Refining a minibinder against a Coleophoma velvet domain-containing protein

The target was a velvet domain-containing protein from Coleophoma, or possibly one domain of it: MLGLAVQPPVRARPGMALYPPPVATLSSNVDMFDELSRIWVVATLVQHNGDVVADRVTGSLSDSAHPMPRALSTHREQAYFCFPNLVIRCPGTYRLRITMMRMDNASHTASPVRVEEQVETVTITVADVECRQPKMTSAERSYLRALRSDGLNIPSPS

The starting design was a 63-residue minibinder: MRRRKIRAFLRELDEMYESAKEQLSKTFSKSDNSEKQISIIMKEFYKFLEGRFDRFLIRLRYR

Predicted complex (target, then binder):
């Protein structure tokens, strides 16, 4: 099941990288270790009303499944996906829609790609003015700390 | 030989590309925005497939 462990900020400035970066997770009751190499995710920018927009976001918009680090390896979350260095260029209200696809080794008669799930982030309000931003939750901060300890290279906000 | 392996791998990648496009079309309704979202996703997926091909070529060069 696709989920979000770290939400993007609810407020952002045009041209500035989103912090924290969104982090998606894959949870399953079944061990997925051998399946992770077949999973791919992509983020698309949508307006709050659901209209898809092109050419307003840059950064790392796709990822492959990364095994969950030992510090976060509880029992259901088996992989994470990170979308660092996202920049939204235009003011507006948006969500990121994350689509997960699974690739199978298929014959000519089988479909080698399946669309598995979609999730959407919280709404991101992008405005030119400096606004107070809500702080990350303690759970989100702990999550990013654990990922950085595992070698994930996320720039700090300051 | 190497040429046959390359052509077979390119055929696999082409099949993955077309399958992704077909599955995205099935998953999303034929609304105003579905074609735009599919196009954006397919651009990113193409980059991913290029990365796979580049890694495949590197493995073919090693002895």
């Amino acid at each position: 099941m696709l989920g979000l462990a770290v939400q993007p900020p609810v407020r952002a400035r045009p041209g500035m990288a989103l912090y924290p970066p969104p982090v998606a997770t894959l949870s399953s009751n079944v061990d997925m270790f051998d399946e992770l190499s077949r999973i791919w995710v992509v983020a698309t920018l949508v307006q709050h009303n659901g209209d898809v927009v092109a050419d307003r976001v840059t950064g790392s918009l796709s990822d492959s499944a990364h095994p969950m680090p030992r510090a976060l390896s509880t029992h259901r979350e088996q992989a994470y996906f990170c979308f660092p260095n996202l920049v939204i260029r235009c003011p507006g209200t948006y969500r990121l829609r994350i689509t997960m696809m699974r690739m199978d080794n298929a014959s000519h008669t089988a479909s080698p790609v399946r669309v598995e799930e979609q999730v959407e982030t919280v709404t991101i309000t992008v405005a030119d003015v400096e606004c107070r931003q809500p702080k990350m939750t303690s759970a989100e901060r702990s999550y990013l700390r654990a990922l950085r300890s595992d070698g994930l290279n996320i720039p700090s906000p300051s | 030989m190497r040429r046959r392996k390359i052509r077979a791998f390119l055929r696999e990648l082409d099949e993955m590309y077309e399958s992704a496009k077909e599955q995205l079309s099935k998953t999303f309704s034929k609304s105003d925005n579905s074609e735009k979202q599919i196009s954006i996703i397919m651009k990113e997926f193409y980059k991913f497939l290029e990365g796979r091909f580049d890694r495949f070529l590197i493995r073919l060069r090693y002895r």

The site centred on target strands bearing the hydrophobic residues W40, V42, M101, M103 and V113, flanked by loops around R38, A54 and N105. The binder lay across it with two helices joined by a loop. All structures were computed, and every effect described here reflects how a structure prediction model rated the interface, with nothing measured. Each round altered the best binder so far, the incumbent.

Round 1 combined E15N and Q37G. In the first helix, E15 had grazed target H108 and P112; in the second, Q37 had rested on target V52 and hydrogen-bonded to R97. The pair was predicted to be neutral and was set aside. Both new residues made only glancing contact, suggesting that the bond to target R97 was dispensable.

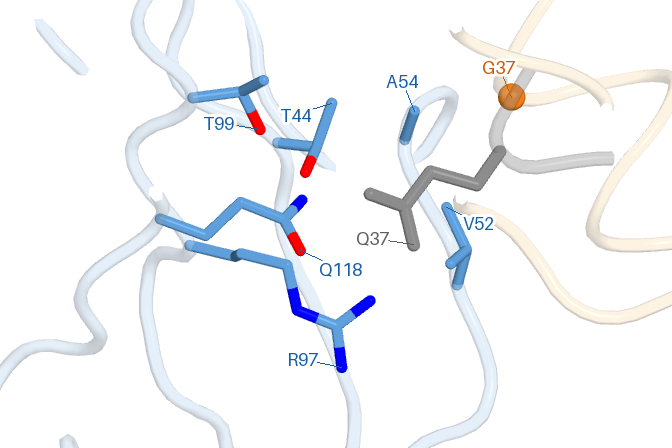
Q37G near target V52, A54 and R97, with the old side chain gray, the new residue orange and target residues blue. Dashes in these pictures mark polar contacts in a single prediction; a bond that most other predictions lack is treated as absent in the text.

Round 2 introduced M16Y and N33G. M16, in the first helix, had lain against target M103, and the loop residue N33 had hydrogen-bonded to target D51. Predicted affinity increased, making this the incumbent. In a shifted pose, Y16 kept target M103, reached P112 and V113, and hydrogen-bonded to N105, while G33 touched little. Tyrosine's ring and hydroxyl plausibly suited this boundary between hydrophobic and polar surface, although glycine may also have helped the loop adjust.

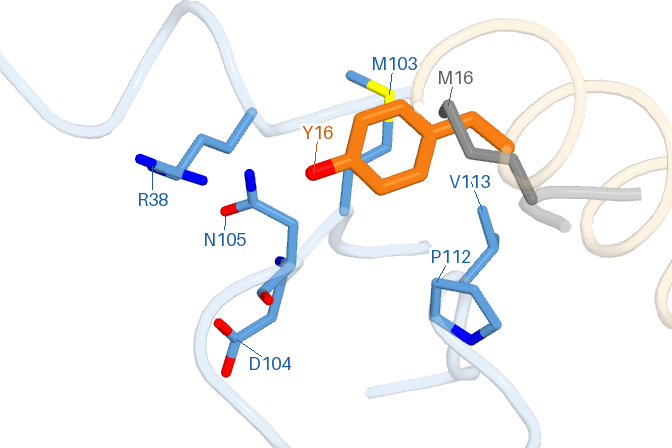
M16Y among target M103, N105, P112 and V113.

Round 3 tested S19A in the first helix, where serine had contacted target P112 and hydrogen-bonded to S111 and the V113 backbone. The modelled interaction was about as strong as before, so the incumbent stayed. Alanine still sat against target P112 and V113, implying that fit mattered more here than hydrogen bonding.

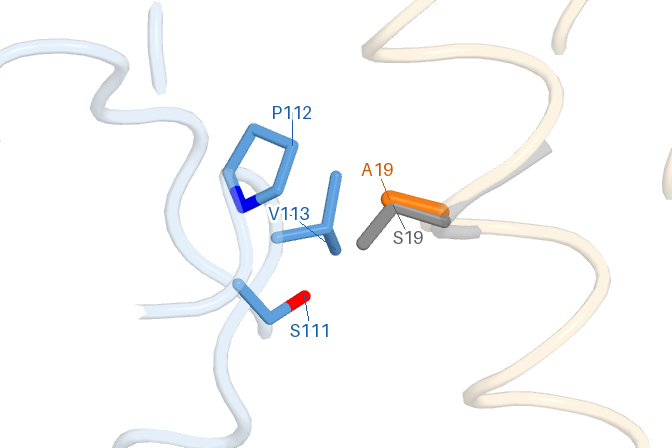
S19A beside target S111, P112 and V113.

Round 4 made D32E in the loop, whose backbone had hydrogen-bonded there to that of target D55. Predicted affinity hardly changed, and D32 was retained. Glutamate only brushed target A54 and D55, so the backbone bond apparently contributed little.

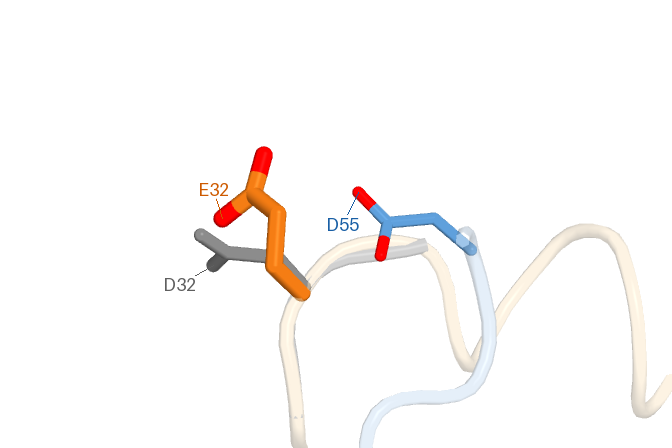
D32E beside target D55.

Round 5 tried I41L in the second helix, where isoleucine had touched target W40, V42 and L61. The substitution was predicted to boost binding and was carried forward. Leucine packed only against target L61, so the contacts did not explain the gain. Its greater preference for helices may have contributed.

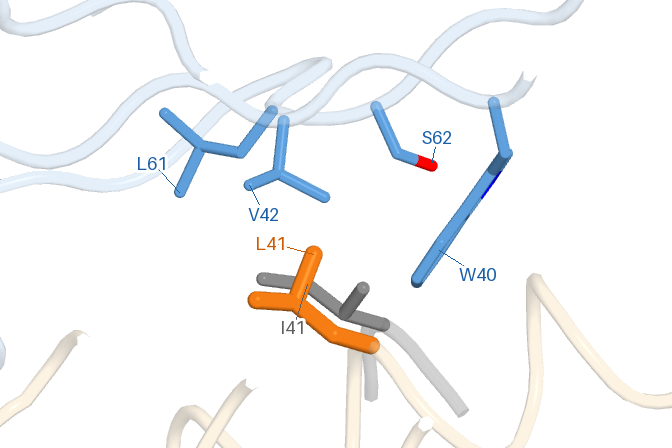
I41L with target W40, V42, L61 and S62.

Round 6 paired A20V with S34G. A20, in the first helix, had rested on target V113, and S34, in the second, had skimmed target A54. By the model, the variant was more likely to bind, and it became the incumbent. V20 bridged target V113 and W40, while G34 stayed peripheral, and binder T27 and S31 gained contact with target V52. Valine may have filled spare hydrophobic space, but neither substitution was tested alone.

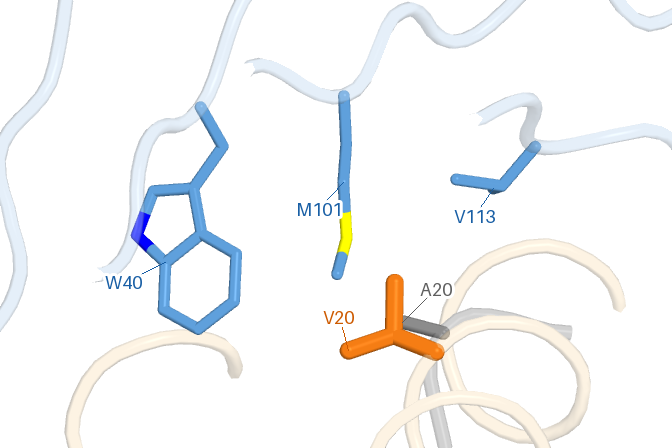
A20V with target W40, M101 and V113.

Round 7 combined L24F and L41M. L24, in the first helix, had scarcely reached target M101, whereas L41 by then lay against target V42 and L61. The modelled interaction became much weaker, and the pair was discarded. Both new side chains contacted target M101, the pose shifted, and binder Y16 lost contacts with target M103 and N105. The bulkier ring, the longer methionine or both may have displaced the helices.

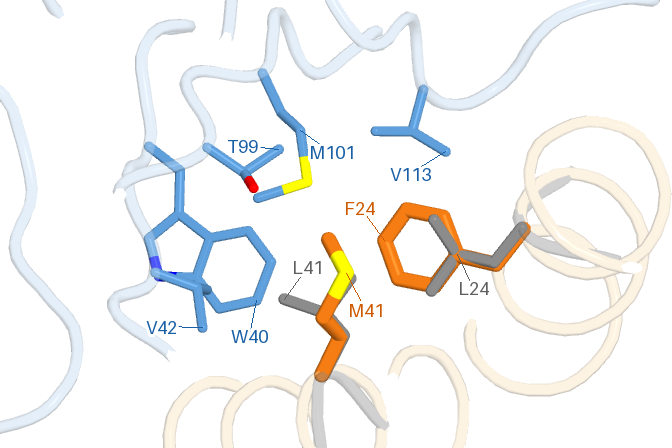
L24F and L41M near target V42, T99, M101 and V113, with the old binder laid onto the new pose.

Round 8 made E15D and L41V. E15 had been hydrogen-bonded to target N105, and L41 had covered target V42 and L61. Predicted affinity decreased, leaving the incumbent in place. D15 touched target P112 instead, and V41 touched target S62. Either shortened side chain may have been unable to reach its former partners.

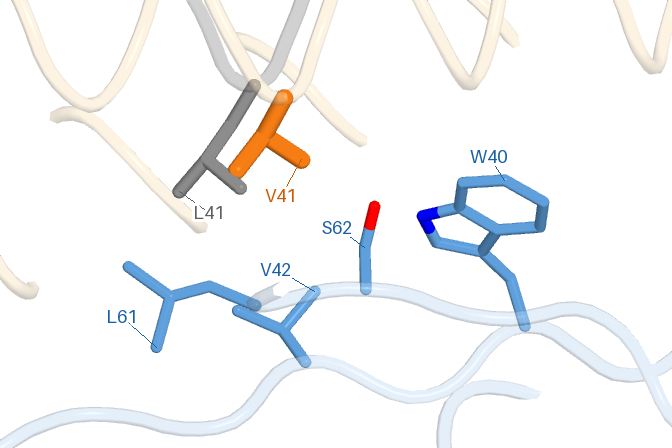
L41V with target W40, V42, L61 and S62.

Round 9 placed F45Q and L49N in the second helix. F45 had pressed against target W40 and M103, with L49 at the fringe of M103. The pair was predicted to be strongly deleterious and was dropped. The model could not place this binder reliably, so its contacts were unknown. Polar amides were probably poor replacements against a hydrophobic surface.

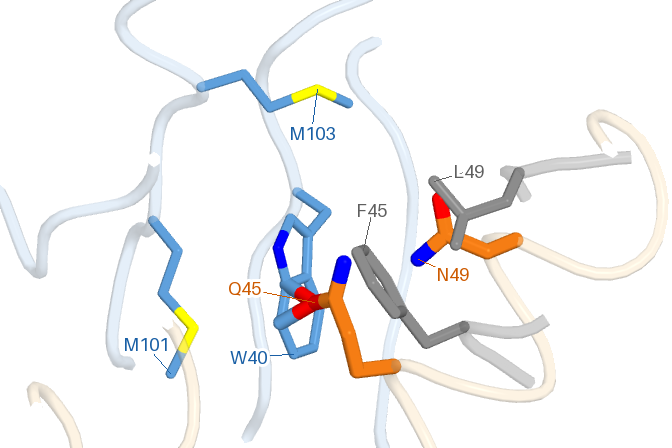
F45Q and L49N with target W40, M101 and M103.

Round 10 introduced E15W and S31W, replacing hydrogen-bond partners of target N105 and the V52 backbone, respectively. These substitutions were predicted to diminish binding, and neither was kept. W15 leaned on target P112, and W31, in the loop, on target D51 and V52. Both hydrogen bonds disappeared, though the bulk of the rings could equally have been responsible.

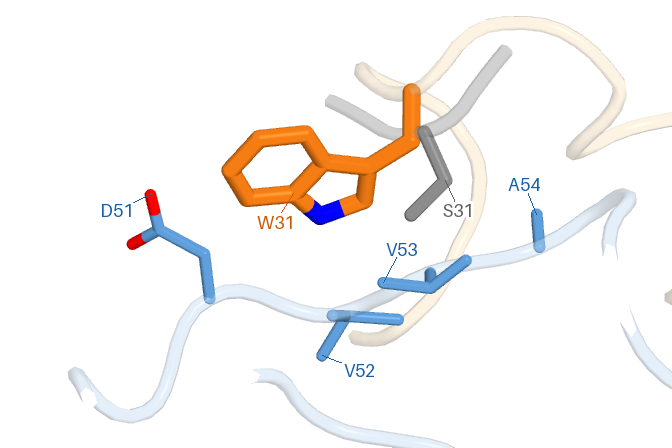
S31W beside target D51, V52, V53 and A54.

Round 11 tested E44Y and F45Y in the second helix. E44 had lightly touched target W40 and S62, while F45 had sat on target W40 and M103. The model found the variant far less likely to bind, and the incumbent stood. No dependable pose emerged. Burying a hydroxyl at position 45 or crowding a ring into position 44 might account for this.

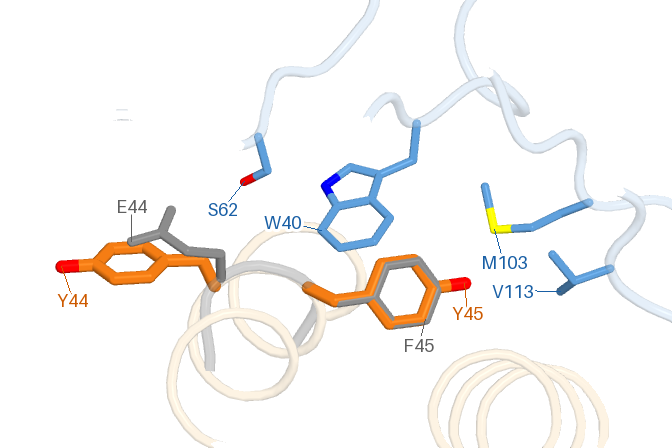
E44Y and F45Y near target W40, S62 and M103, with the variant laid onto the earlier pose.

Round 12 combined S19A with Q37R. S19 had contacted target S111, P112 and V113, and Q37 had hydrogen-bonded to the backbone of target A54. The predicted effect was neutral, so neither was adopted. A19 lost the bond to target S111, while R37 added a bond to the target V57 backbone and contact with L61. The cost of ordering a flexible arginine may have offset those additions.

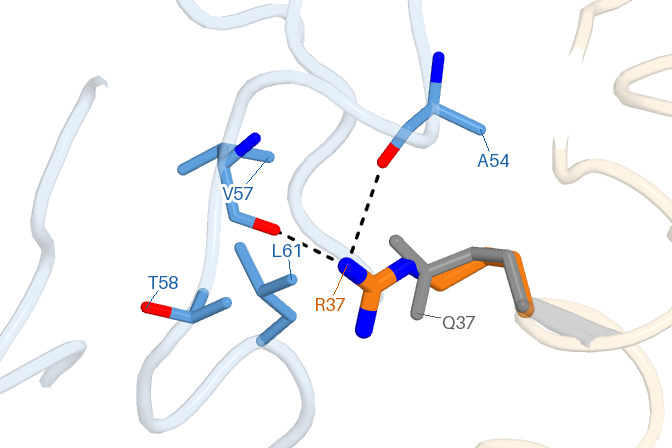
Q37R with target A54, V57, T58 and L61.

Round 13 paired Q37R with D32E. Q37 had rested on target A54, and D32 had lain near the like charge of target D55. Predicted affinity remained about level, and the incumbent was unchanged. R37 again reached target V57 and L61, and E32 made a backbone hydrogen bond with target D55 while keeping the negative charge. Extra polar contacts at this edge seemed to be worth little.

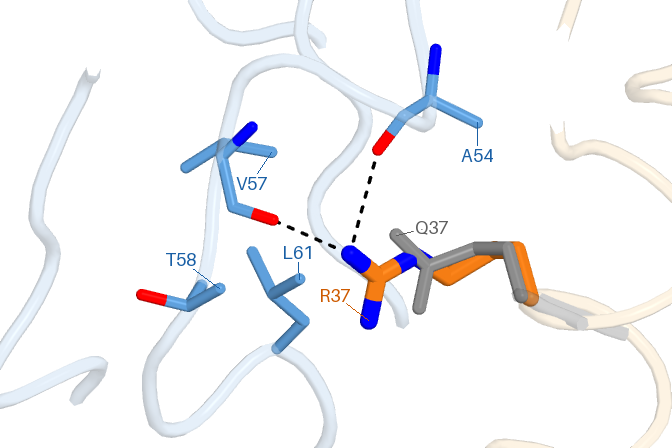
Q37R beside target A54, V57 and L61.

Round 14 made F45N and F48K in the second helix. Both phenylalanines had contacted target W40 and M103, and F48 had also reached target I39 and S64. Predicted affinity fell sharply, and the variant was rejected. Its placement was too uncertain to assign contacts, but exchanging two rings for an amide and a charge probably dismantled the hydrophobic centre of the interface.

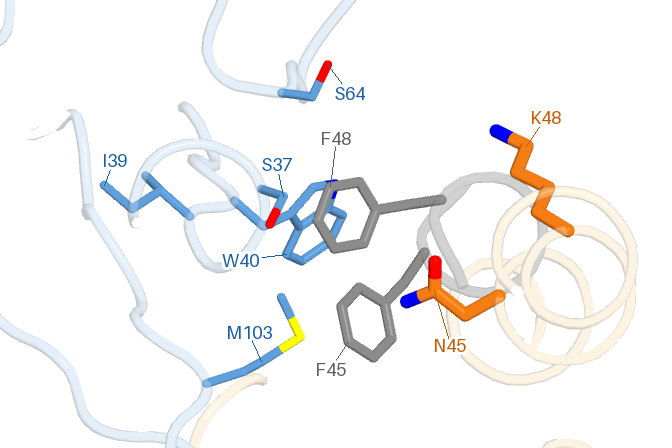
F45N and F48K near target I39, W40, S64 and M103, with the variant laid onto the earlier pose.

Round 15 tried F45V and R52Q. F45 had spanned target W40 and M103; R52, further along the helix, had hydrogen-bonded to target S37 and touched M103. The modelled interaction weakened greatly, so the incumbent remained. V45 reached only target W40, Q52 merely brushed target S37, and binder Y16 lost contacts with target N105 and P112. Hydrophobicity without size may have been insufficient at position 45, although R52Q could have shared the blame.

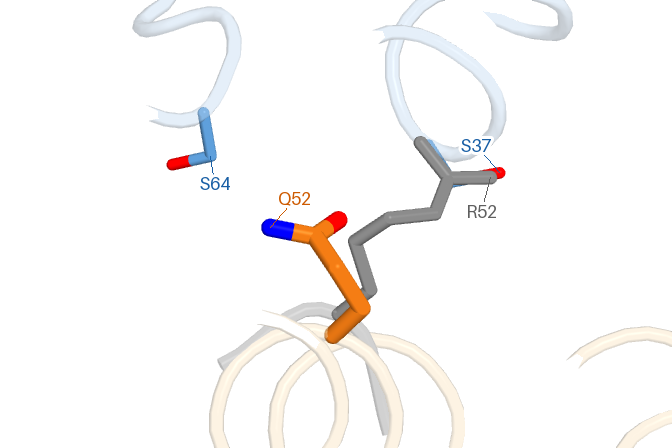
R52Q near target S37 and S64, with the old binder laid onto the new pose.

Round 16 tested S31A, at the loop serine that had hydrogen-bonded to the target V52 backbone. By the model, binding was about equally likely, and serine stayed. Alanine rested against target V53. The hydrogen bond thus appeared expendable, suggesting that its loss alone did not explain round 10.

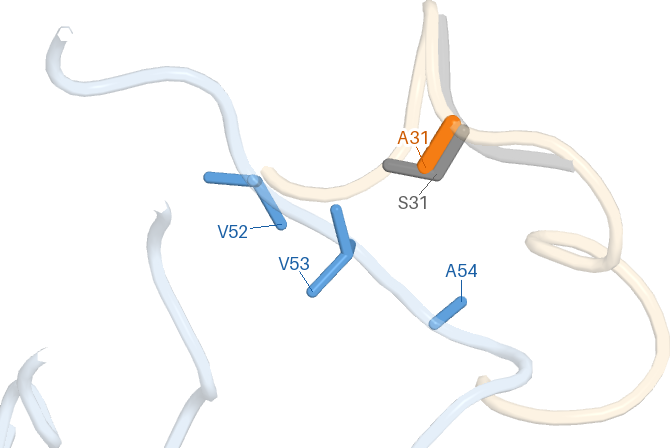
S31A beside target V52, V53 and A54.

Round 17 combined F28Y and R52M. F28, in the first helix, had lain on target T44, V52 and A54, while R52 had contacted target S37 and M103 close to the positive R38. The pair was predicted to be beneficial and was adopted. Y28 preserved the ring's packing and added a hydrogen bond to target T44. M52 settled against target R38 and M103, and binder F48 and R55 gained contact with target S37. The new bond, relief of charge repulsion or both could explain the improvement.

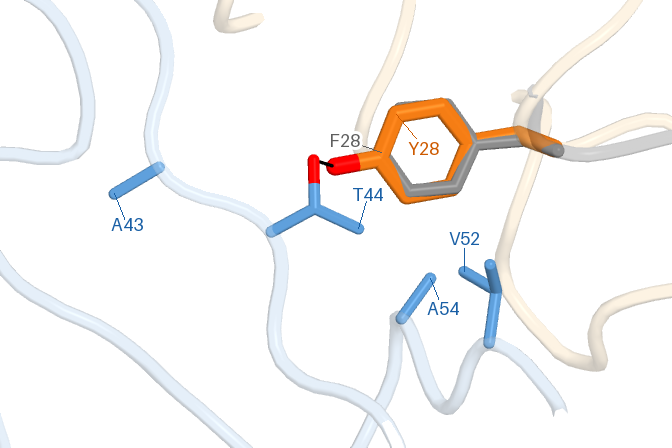
F28Y with target A43, T44, V52 and A54.

The best design overall carried M16Y, A20V, F28Y, N33G, S34G, I41L and R52M, and its modelled interaction was far stronger than that of the start, with a confidently predicted interface. Its sequence was: MRRRKIRAFLRELDEYYESVKEQLSKTYSKSDGGEKQISILMKEFYKFLEGMFDRFLIRLRYR

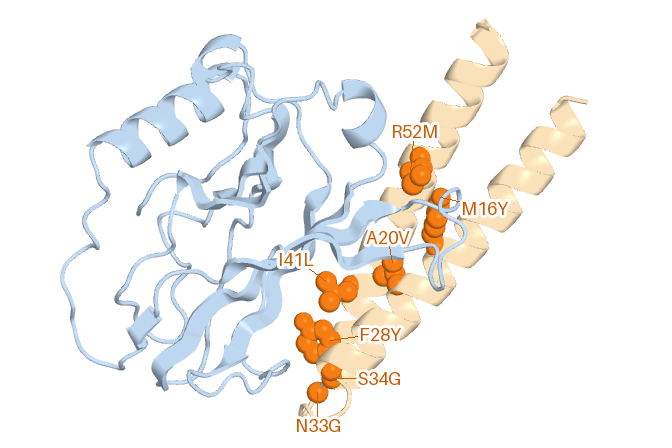
The final complex, with the target pale blue, the binder pale orange and side chains that differ from the start as orange spheres.

Taken together, the predictions favored a binder that covered target W40 and M103 with phenylalanines at positions 45 and 48. Every variant that replaced F45, even with tyrosine, fared far worse, although each carried a second substitution. Around this centre they favored leucine at 41 against target V42 and L61, the only gain traced to a single substitution. Paired substitutions supported valine at 20 between target W40 and V113, tyrosines at 16 and 28 that both packed and hydrogen-bonded to target N105 and T44, respectively, uncharged methionine at 52 beside target R38, and glycines at 33 and 34.

Binder positions 19, 31, 32 and 37 tolerated some change, and adding or removing hydrogen bonds there made little predicted difference. The features to avoid, all inferred from paired substitutions, were polar or smaller residues in place of the central phenylalanines, large rings at 24, 31 or 44, valine or methionine at 41, and replacements for E15 that gave up its bond to target N105.